User: What stands out on this target, the bacterial co-chaperone DjlA N-terminal domain-containing protein, is a phenylalanine on a helix with an aspartate right beside it and another a turn earlier: greasy and acidic at once. I want to learn what a nanobody needs to hold such a surface.
Target sequence: MDILEEFRGESDQTICIVGTIILSTKLCMADGNFSNYEKDEILKTFPTNNEKLKETVLNIIDKASNDKNDITYHAERIKKFVDPKHEDFLDFIVATLIKFAKADHHFDEKEKEMINDVIDVFERDKDKRNIFQKIIDKIKLKDN
Starting nanobody: EVQLVESGGGLVQAGGSLRLSCVASGILVKDHILAWYRQPPGNERDWVATIYKRALMYADSVKGRFTVSRDNAKNTLYLQMNSLEPEDTATYYCWDKFNDIWGQGTLVTVSS

Predicted starting complex, target first:
Amino acid sequence: MDILEEFRGESDQTICIVGTIILSTKLCMADGNFSNYEKDEILKTFPTNNEKLKETVLNIIDKASNDKNDITYHAERIKKFVDPKHEDFLDFIVATLIKFAKADHHFDEKEKEMINDVIDVFERDKDKRNIFQKIIDKIKLKDN
Amino acid sequence: EVQLVESGGGLVQAGGSLRLSCVASGILVKDHILAWYRQPPGNERDWVATIYKRALMYADSVKGRFTVSRDNAKNTLYLQMNSLEPEDTATYYCWDKFNDIWGQGTLVTVSS
């Protein structure tokens, strides 16, 4: 069952949040074991005191962690749900993934490749393929 | 060195409006994920709004009443707060997600 179908008709903000959670979960799984530390780090992406929203986030993490599709499949689904006039939400997702991968101190070549795959999906109709490095340069993240 | 400095807080009557400012140095506000949080007296910090480029996100409790924006030339983030209620009373902070840097906060008090 496609996770994003539960959110069809929701705002671009909602799709952005859900999409970020799905993609962050897939990144964490590429690093090996998926632990409570990684779940806590994903929760920090959209901190809230709202217990219903927190439960929703945890449910999405669980579904994404058990989903067999790769990160590219989910990136394609997210792109289809976001209104084309609000494409800056896709840029937000990319920037958030880069920060998330860097913060877990395991930002390795596999995670960089996965994020570039997401960028390629989001920017497929554009002739700019250095968004990853541009964001890195602007936020001055350390390499691992 | 990254610094964020909030201002514009004060005492306002319910139904009133305030605009908060967050002046940044050491980063360009146009390139960062920036957010407003608030900490009501005796409570934990709650998310209010986030801005990245033209992507704007709001907590349900403030949607329709608060607007986040920025002025790239002044390197400043704004929070326009309308239709204020006593439950909006809090210290408001701006936050740079990429550097995990907070400002000192500015107090907003909404009286009945």
How should I read your answers?

Advisor: As computed predictions: the structures and the outcomes both come from modelling, and no assay stands behind them. Numbering simply counts along each chain, not by an antibody scheme. The starting nanobody, our first template, has no reliably predicted placement on the target, so its contacts can't be read.

User: Start with Y52L in the second binding loop (CDR2) plus F98V in the third (CDR3). Neither old residue has a readable contact. Predict the outcome of this pair on complex formation with the target.

Advisor: Complex formation is predicted to be disfavoured, so the template stays. Leu52 and Val98 have no trustworthy placement either. Both mutations trade an aromatic ring for a smaller side chain, which may cost packing surface, but the model can't show where.

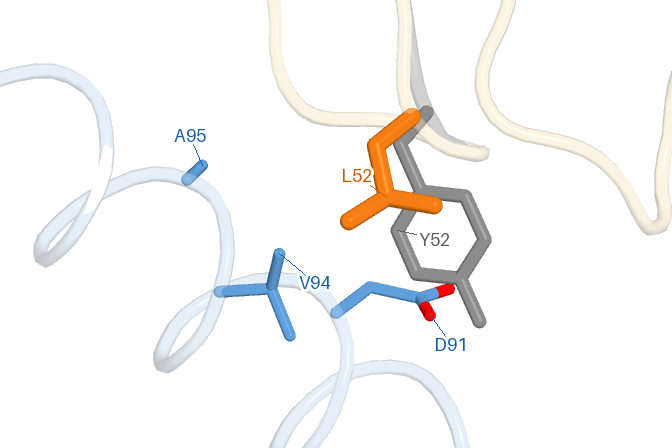
Y52L, with the old side chain in gray, the new one in orange and target residues Asp91, Val94 and Ala95 in blue, the old binder being laid onto the new pose. Here and below, any dashes link polar atoms that lie close in one sampled model; the discussion ignores those that don't recur across predictions.

User: Now Y52R alone, again at a CDR2 tyrosine whose contacts are unknown. Does the binder bind the target better with Y52R?

Advisor: No, the prediction is worse, and the template is unchanged. Arg52 gains no dependable contacts. Swapping an aromatic ring for a charged chain changes the chemistry sharply, but without a clear placement the reason stays open.

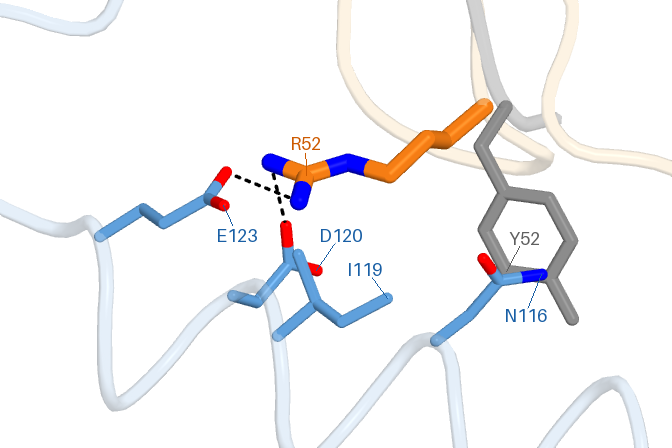
Y52R near target residues Asn116, Ile119, Asp120 and Glu123, with the old binder laid onto the new pose.

User: Next, H32M in the first binding loop (CDR1). The template's His32 has no contact we can trust. Does the H32M variant retain less affinity for the target than the template?

Advisor: Yes, it is predicted to retain less, so His32 stays. Met32 is greasier and flexible, yet its position is just as uncertain, and the contacts don't explain the drop.

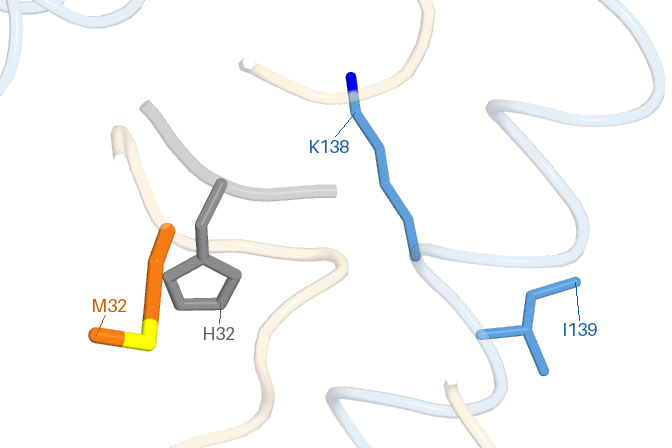
H32M beside target residues Lys138 and Ile139.

User: True or false: T50V, at the start of CDR2, strengthens binding to the target? Thr50 also lacks a readable contact.

Advisor: False; binding is predicted to get weaker, and the template keeps Thr50. Valine is close to threonine in size but lacks its hydroxyl. Whether that matters here can't be told, as Val50 has no dependable placement.

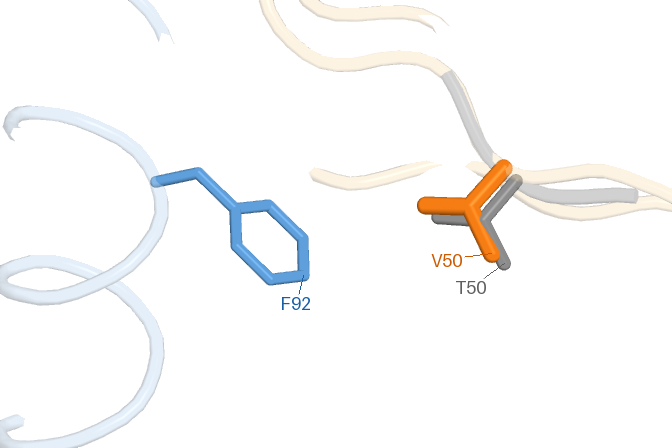
T50V beside target residue Phe92.

User: I only have budget for variants that improve binding. Does H32T in CDR1 with A55R in CDR2 qualify? Neither old residue has a known partner.

Advisor: It doesn't; predicted binding goes down, and neither mutation is kept. Thr32 and Arg55 can't be placed with confidence. Arg55 brings charge and bulk where a small alanine was, but the two mutations came together, so neither can be blamed.

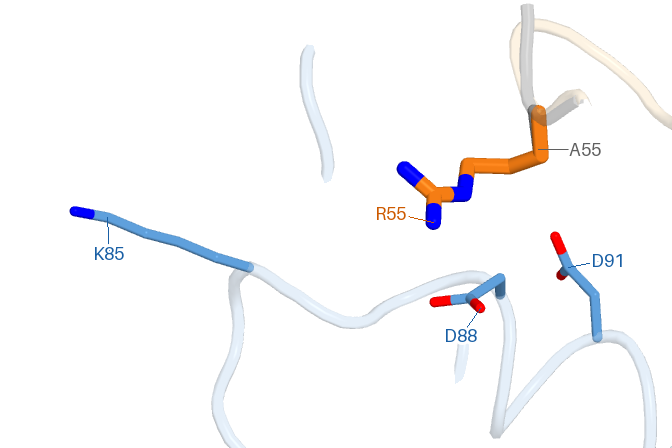
A55R near target residues Lys85, Asp88 and Asp91, with the old binder laid onto the new pose.

User: Take N99L in CDR3, where the template's Asn99 has no readable contact. Predict its outcome on complex formation with the target.

Advisor: Complex formation is predicted to be strongly favoured, a large gain, and N99L goes into the new template. Leu99 now packs against the target's Leu141. The likely reason is that a non-polar side chain suits this greasy neighbour better than polar asparagine. As the only mutation, it earns the credit.

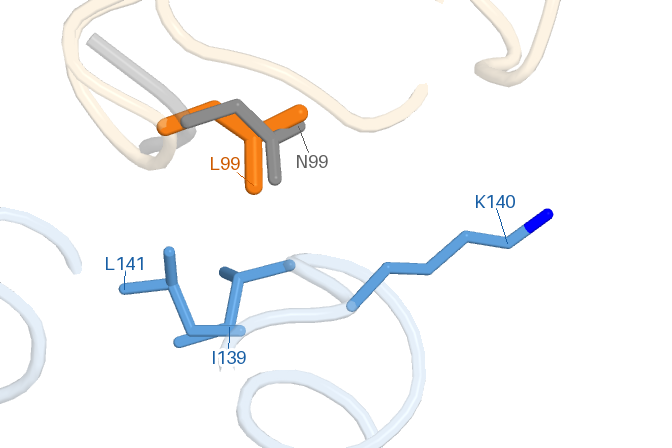
N99L beside target residues Ile139, Lys140 and Leu141.

User: With Leu99 in place, consider K97Q and F98L, both in CDR3. The side chain of Lys97 hydrogen-bonds to the backbone of the target's Thr45 and rests on its Thr96. Phe98 packs against the target's Ala95 and Ile139. Does the binder bind the target better with both?

Advisor: Yes, predicted binding is better, and both mutations join the template. Gln97 hydrogen-bonds to the target's Thr96, and its backbone bonds to Lys99. Leu98 lies against Lys138 and Ile139. Elsewhere, the backbone of the binder's Asp31 gains a hydrogen bond to Lys138. The added hydrogen bonds may help, but the pair can't be split.

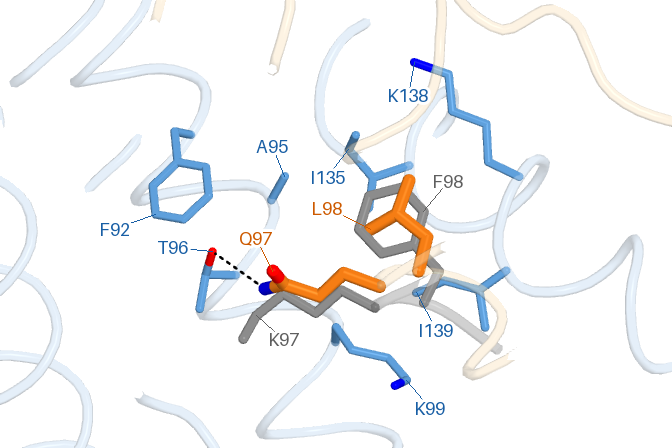
K97Q and F98L among target residues Phe92, Ala95, Thr96, Lys99, Ile135, Lys138 and Ile139.

User: Now D31S in CDR1 with K53L in CDR2. Asp31 packs against the target's Lys138 and hydrogen-bonds to it through its backbone. Lys53 packs on the target's Asp88 and Asp91, with a salt bridge to Asp91. Does this variant retain less affinity for the target than the template?

Advisor: Yes, far less by prediction, and the template stands. The model no longer finds a dependable placement. Leucine can't pair with the charge on Asp91, a plausible cause, though D31S may share the blame.

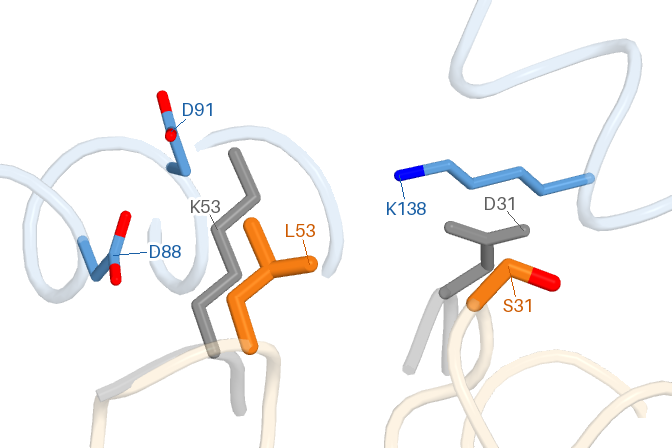
D31S and K53L near target residues Asp88, Asp91 and Lys138.

User: True or false: R54L in CDR2 plus L99Y in CDR3 strengthens binding to the target? Arg54 packs on the target's Asp88, forms a salt bridge with it and hydrogen-bonds to it through its backbone. Leu99 now packs on the target's Ile139, Leu141 and Lys142, with a backbone hydrogen bond to Lys142.

Advisor: False; binding is predicted to get much weaker, and neither mutation is carried forward. The confident placement is gone. R54L removes the charge that answered Asp88, which could account for much of this, but L99Y changed at the same time.

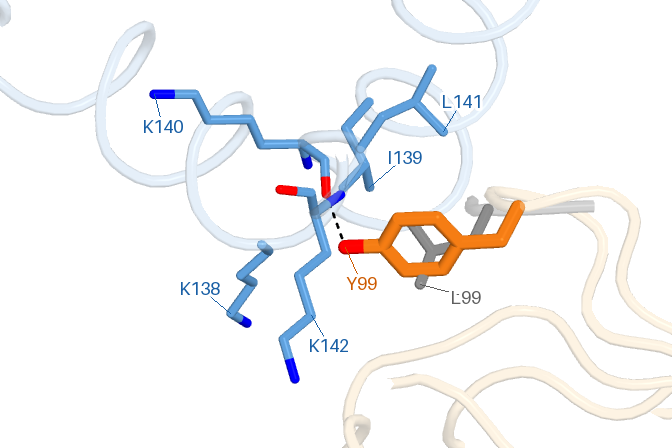
L99Y beside target residues Lys138, Ile139, Lys140, Leu141 and Lys142.

User: With the same budget rule, does Y52F with Y58L qualify, both in CDR2? Tyr52 packs on the target's Asp91, Phe92 and Ala95, while the backbone of Tyr58 hydrogen-bonds to the target's Gln13.

Advisor: It doesn't; predicted binding falls a long way, and both tyrosines stay. No reliable contacts remain. Y52F removes only a hydroxyl, Y58L a whole ring, and the template's contacts don't reveal which loss matters.

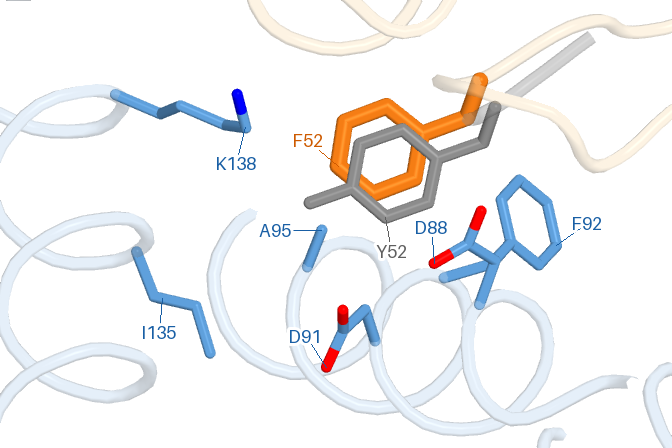
Y52F among target residues Asp88, Asp91, Phe92, Ala95, Ile135 and Lys138.

User: Next, I27D in CDR1 with R54F in CDR2. Ile27 only grazes the target's Leu141, while Arg54 holds Asp88 through packing, a salt bridge and a backbone hydrogen bond. Predict the outcome of this pair on complex formation with the target.

Advisor: Complex formation is predicted to be strongly disfavoured, and the template is kept. Neither new residue can be placed dependably. Phenylalanine has no positive charge to offer Asp88, a likely weakness, though I27D also puts a negative charge near greasy Leu141.

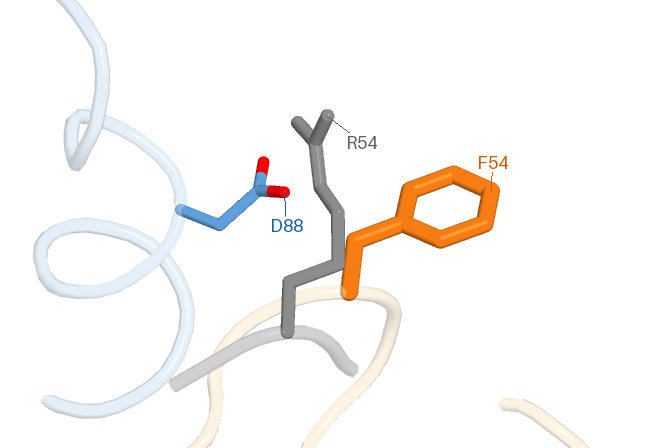
R54F beside target residue Asp88.

User: Does the binder bind the target better with L98M and L99W, side by side in CDR3? Leu98 packs on the target's Lys138 and Ile139. Leu99 covers Ile139, Leu141 and Lys142 and hydrogen-bonds to Lys142 through its backbone.

Advisor: No, it is predicted to be far worse, and both leucines remain. Here the contacts can be read. Met98 still rests on Lys138 and Ile139 and adds a backbone-to-backbone hydrogen bond with Lys140. Trp99 packs on Lys140 instead, its side chain hydrogen-bonding to the backbone of Lys138. The bulky tryptophan probably fits poorly where leucine sat, giving up the contacts with Leu141 and Lys142.

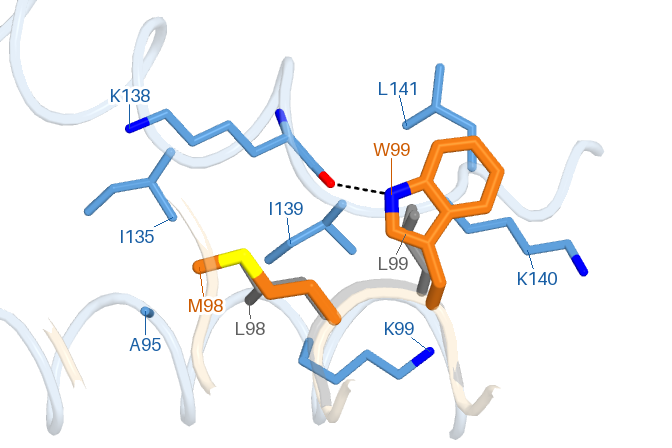
L98M and L99W among target residues Ala95, Lys99, Ile135, Lys138, Ile139, Lys140 and Leu141.

User: A small one: A55G in CDR2, where Ala55 packs on the target's Asp88 and Phe89. Does the A55G variant retain less affinity for the target than the template?

Advisor: Yes, far less by prediction, so Ala55 stays. The dependable placement is lost. Glycine has no side chain to fill the space and makes a loop more flexible, which may explain the harm. This mutation was alone, so the effect belongs to it.

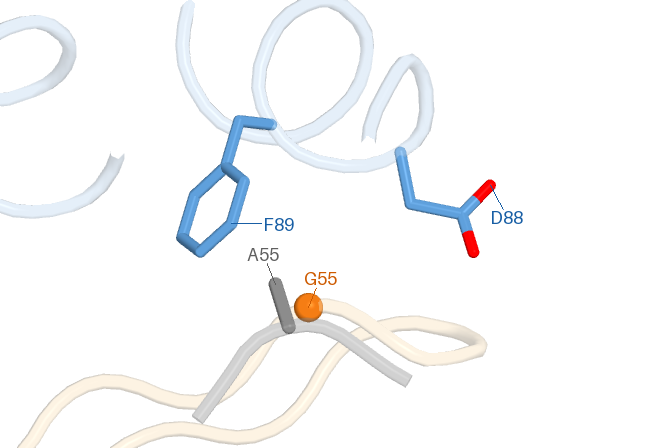
A55G beside target residues Asp88 and Phe89.

User: True or false: G26S in CDR1 with Y58F in CDR2 strengthens binding to the target? Gly26 just brushes the target's Leu141, and Tyr58 uses its backbone to hydrogen-bond to Gln13.

Advisor: False; binding is predicted to get much weaker, and the template doesn't change. No firm contacts survive. Phenylalanine still has a backbone that could make the Gln13 bond, so the known contacts don't explain the loss.

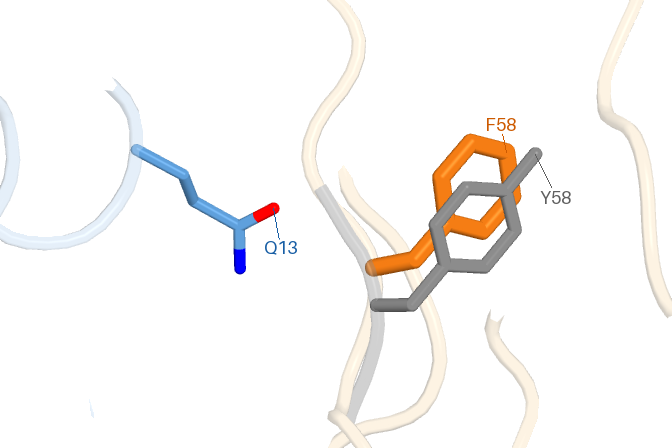
Y58F beside target residue Gln13.

User: Does Y58R with A59Y qualify for my budget? Both are at the end of CDR2: Tyr58 has that backbone bond to the target's Gln13, and Ala59 lightly meets its Asn49.

Advisor: It doesn't; predicted binding goes down, and neither mutation is kept. Arg58 preserves the backbone bond to Gln13, while Tyr59 makes only slight contact with the target's Asn50 and Leu53. These contacts don't account for the decline.

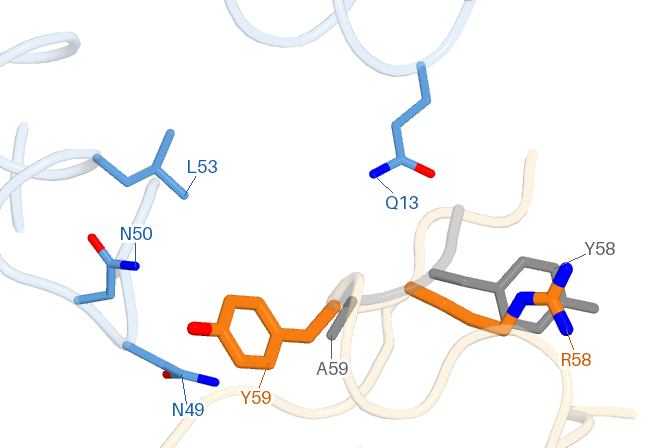
Y58R and A59Y near target residues Gln13, Asn49, Asn50 and Leu53.

User: Consider R54K in CDR2 with L98F in CDR3. Arg54 has its packing, salt bridge and backbone hydrogen bond at the target's Asp88; Leu98 packs on Lys138 and Ile139. Predict the outcome on complex formation with the target.

Advisor: Complex formation is predicted to be favoured, and both mutations enter the template. Lys54 keeps the packing and backbone bond at Asp88, but no salt bridge is seen. Phe98 reaches Ala95, Ile135, Lys138 and Ile139, and its backbone hydrogen-bonds to Lys99. Asp31 loses its backbone bond to Lys138. The larger aromatic side chain probably covers more greasy surface, though R54K came with it.

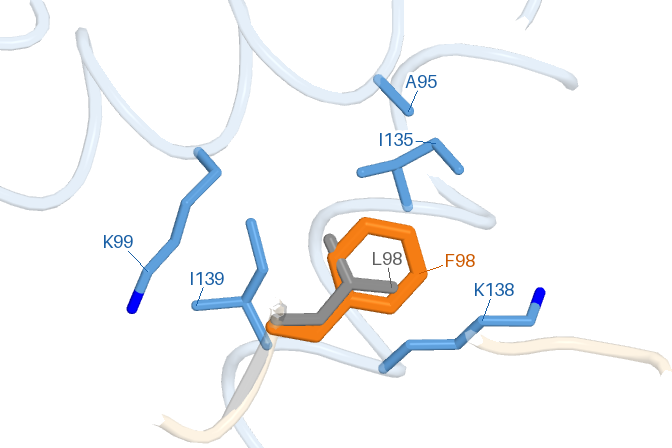
L98F among target residues Ala95, Lys99, Ile135, Lys138 and Ile139.

User: So which design comes out best overall?

Advisor: That last variant, predicted to be far better than the starting nanobody. It differs from the start by R54K, K97Q and N99L; position 98 has returned to phenylalanine.
Best design: EVQLVESGGGLVQAGGSLRLSCVASGILVKDHILAWYRQPPGNERDWVATIYKKALMYADSVKGRFTVSRDNAKNTLYLQMNSLEPEDTATYYCWDQFLDIWGQGTLVTVSS

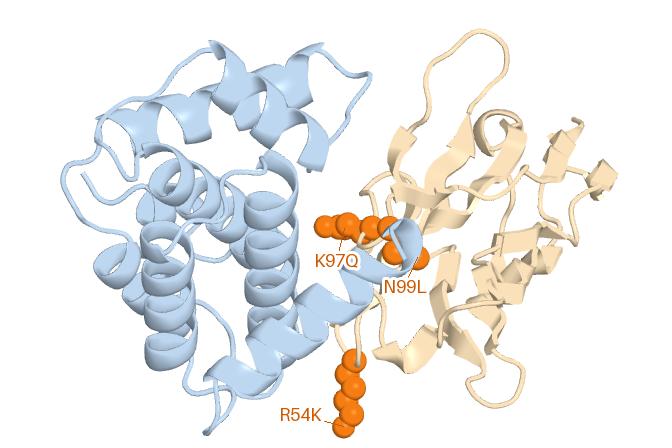
The whole final complex, with the target in pale blue, the binder in pale orange and the side chains that differ from the start as orange spheres.

User: What does this target want from a binder?

Advisor: The predictions favor a greasy CDR3 beside a positively charged CDR2. At position 99, use leucine against the target's Ile139, Leu141 and Lys142: N99L helped on its own, while tyrosine and tryptophan appeared only in losing pairs. At 98, favor a large non-polar residue. Phenylalanine spans Ala95, Ile135, Lys138 and Ile139, but leucine also served, and the two were never compared alone. Glutamine at 97 suits Thr96, with support only from a paired change.

In CDR2, keep lysine at 53 for Asp91 and a positive residue at 54 for Asp88. Neutral replacements lost at both, though always in pairs. Keep tyrosine at 52, over Asp91, Phe92 and Ala95; arginine alone was worse there, and leucine and phenylalanine failed in company. Position 55 wants a small side chain against Asp88 and Phe89, but not none: glycine alone was very costly. Met57, never varied, packs on Gln13, Phe89 and Phe92. Tyr58 is best left alone, though its backbone bond to Gln13 doesn't explain why.

In CDR1, His32 rests on Lys138 in the final model, and methionine alone was worse. Above all, avoid stripping positive charge from the side facing the aspartates, or putting polar or oversized residues where Leu99 sits.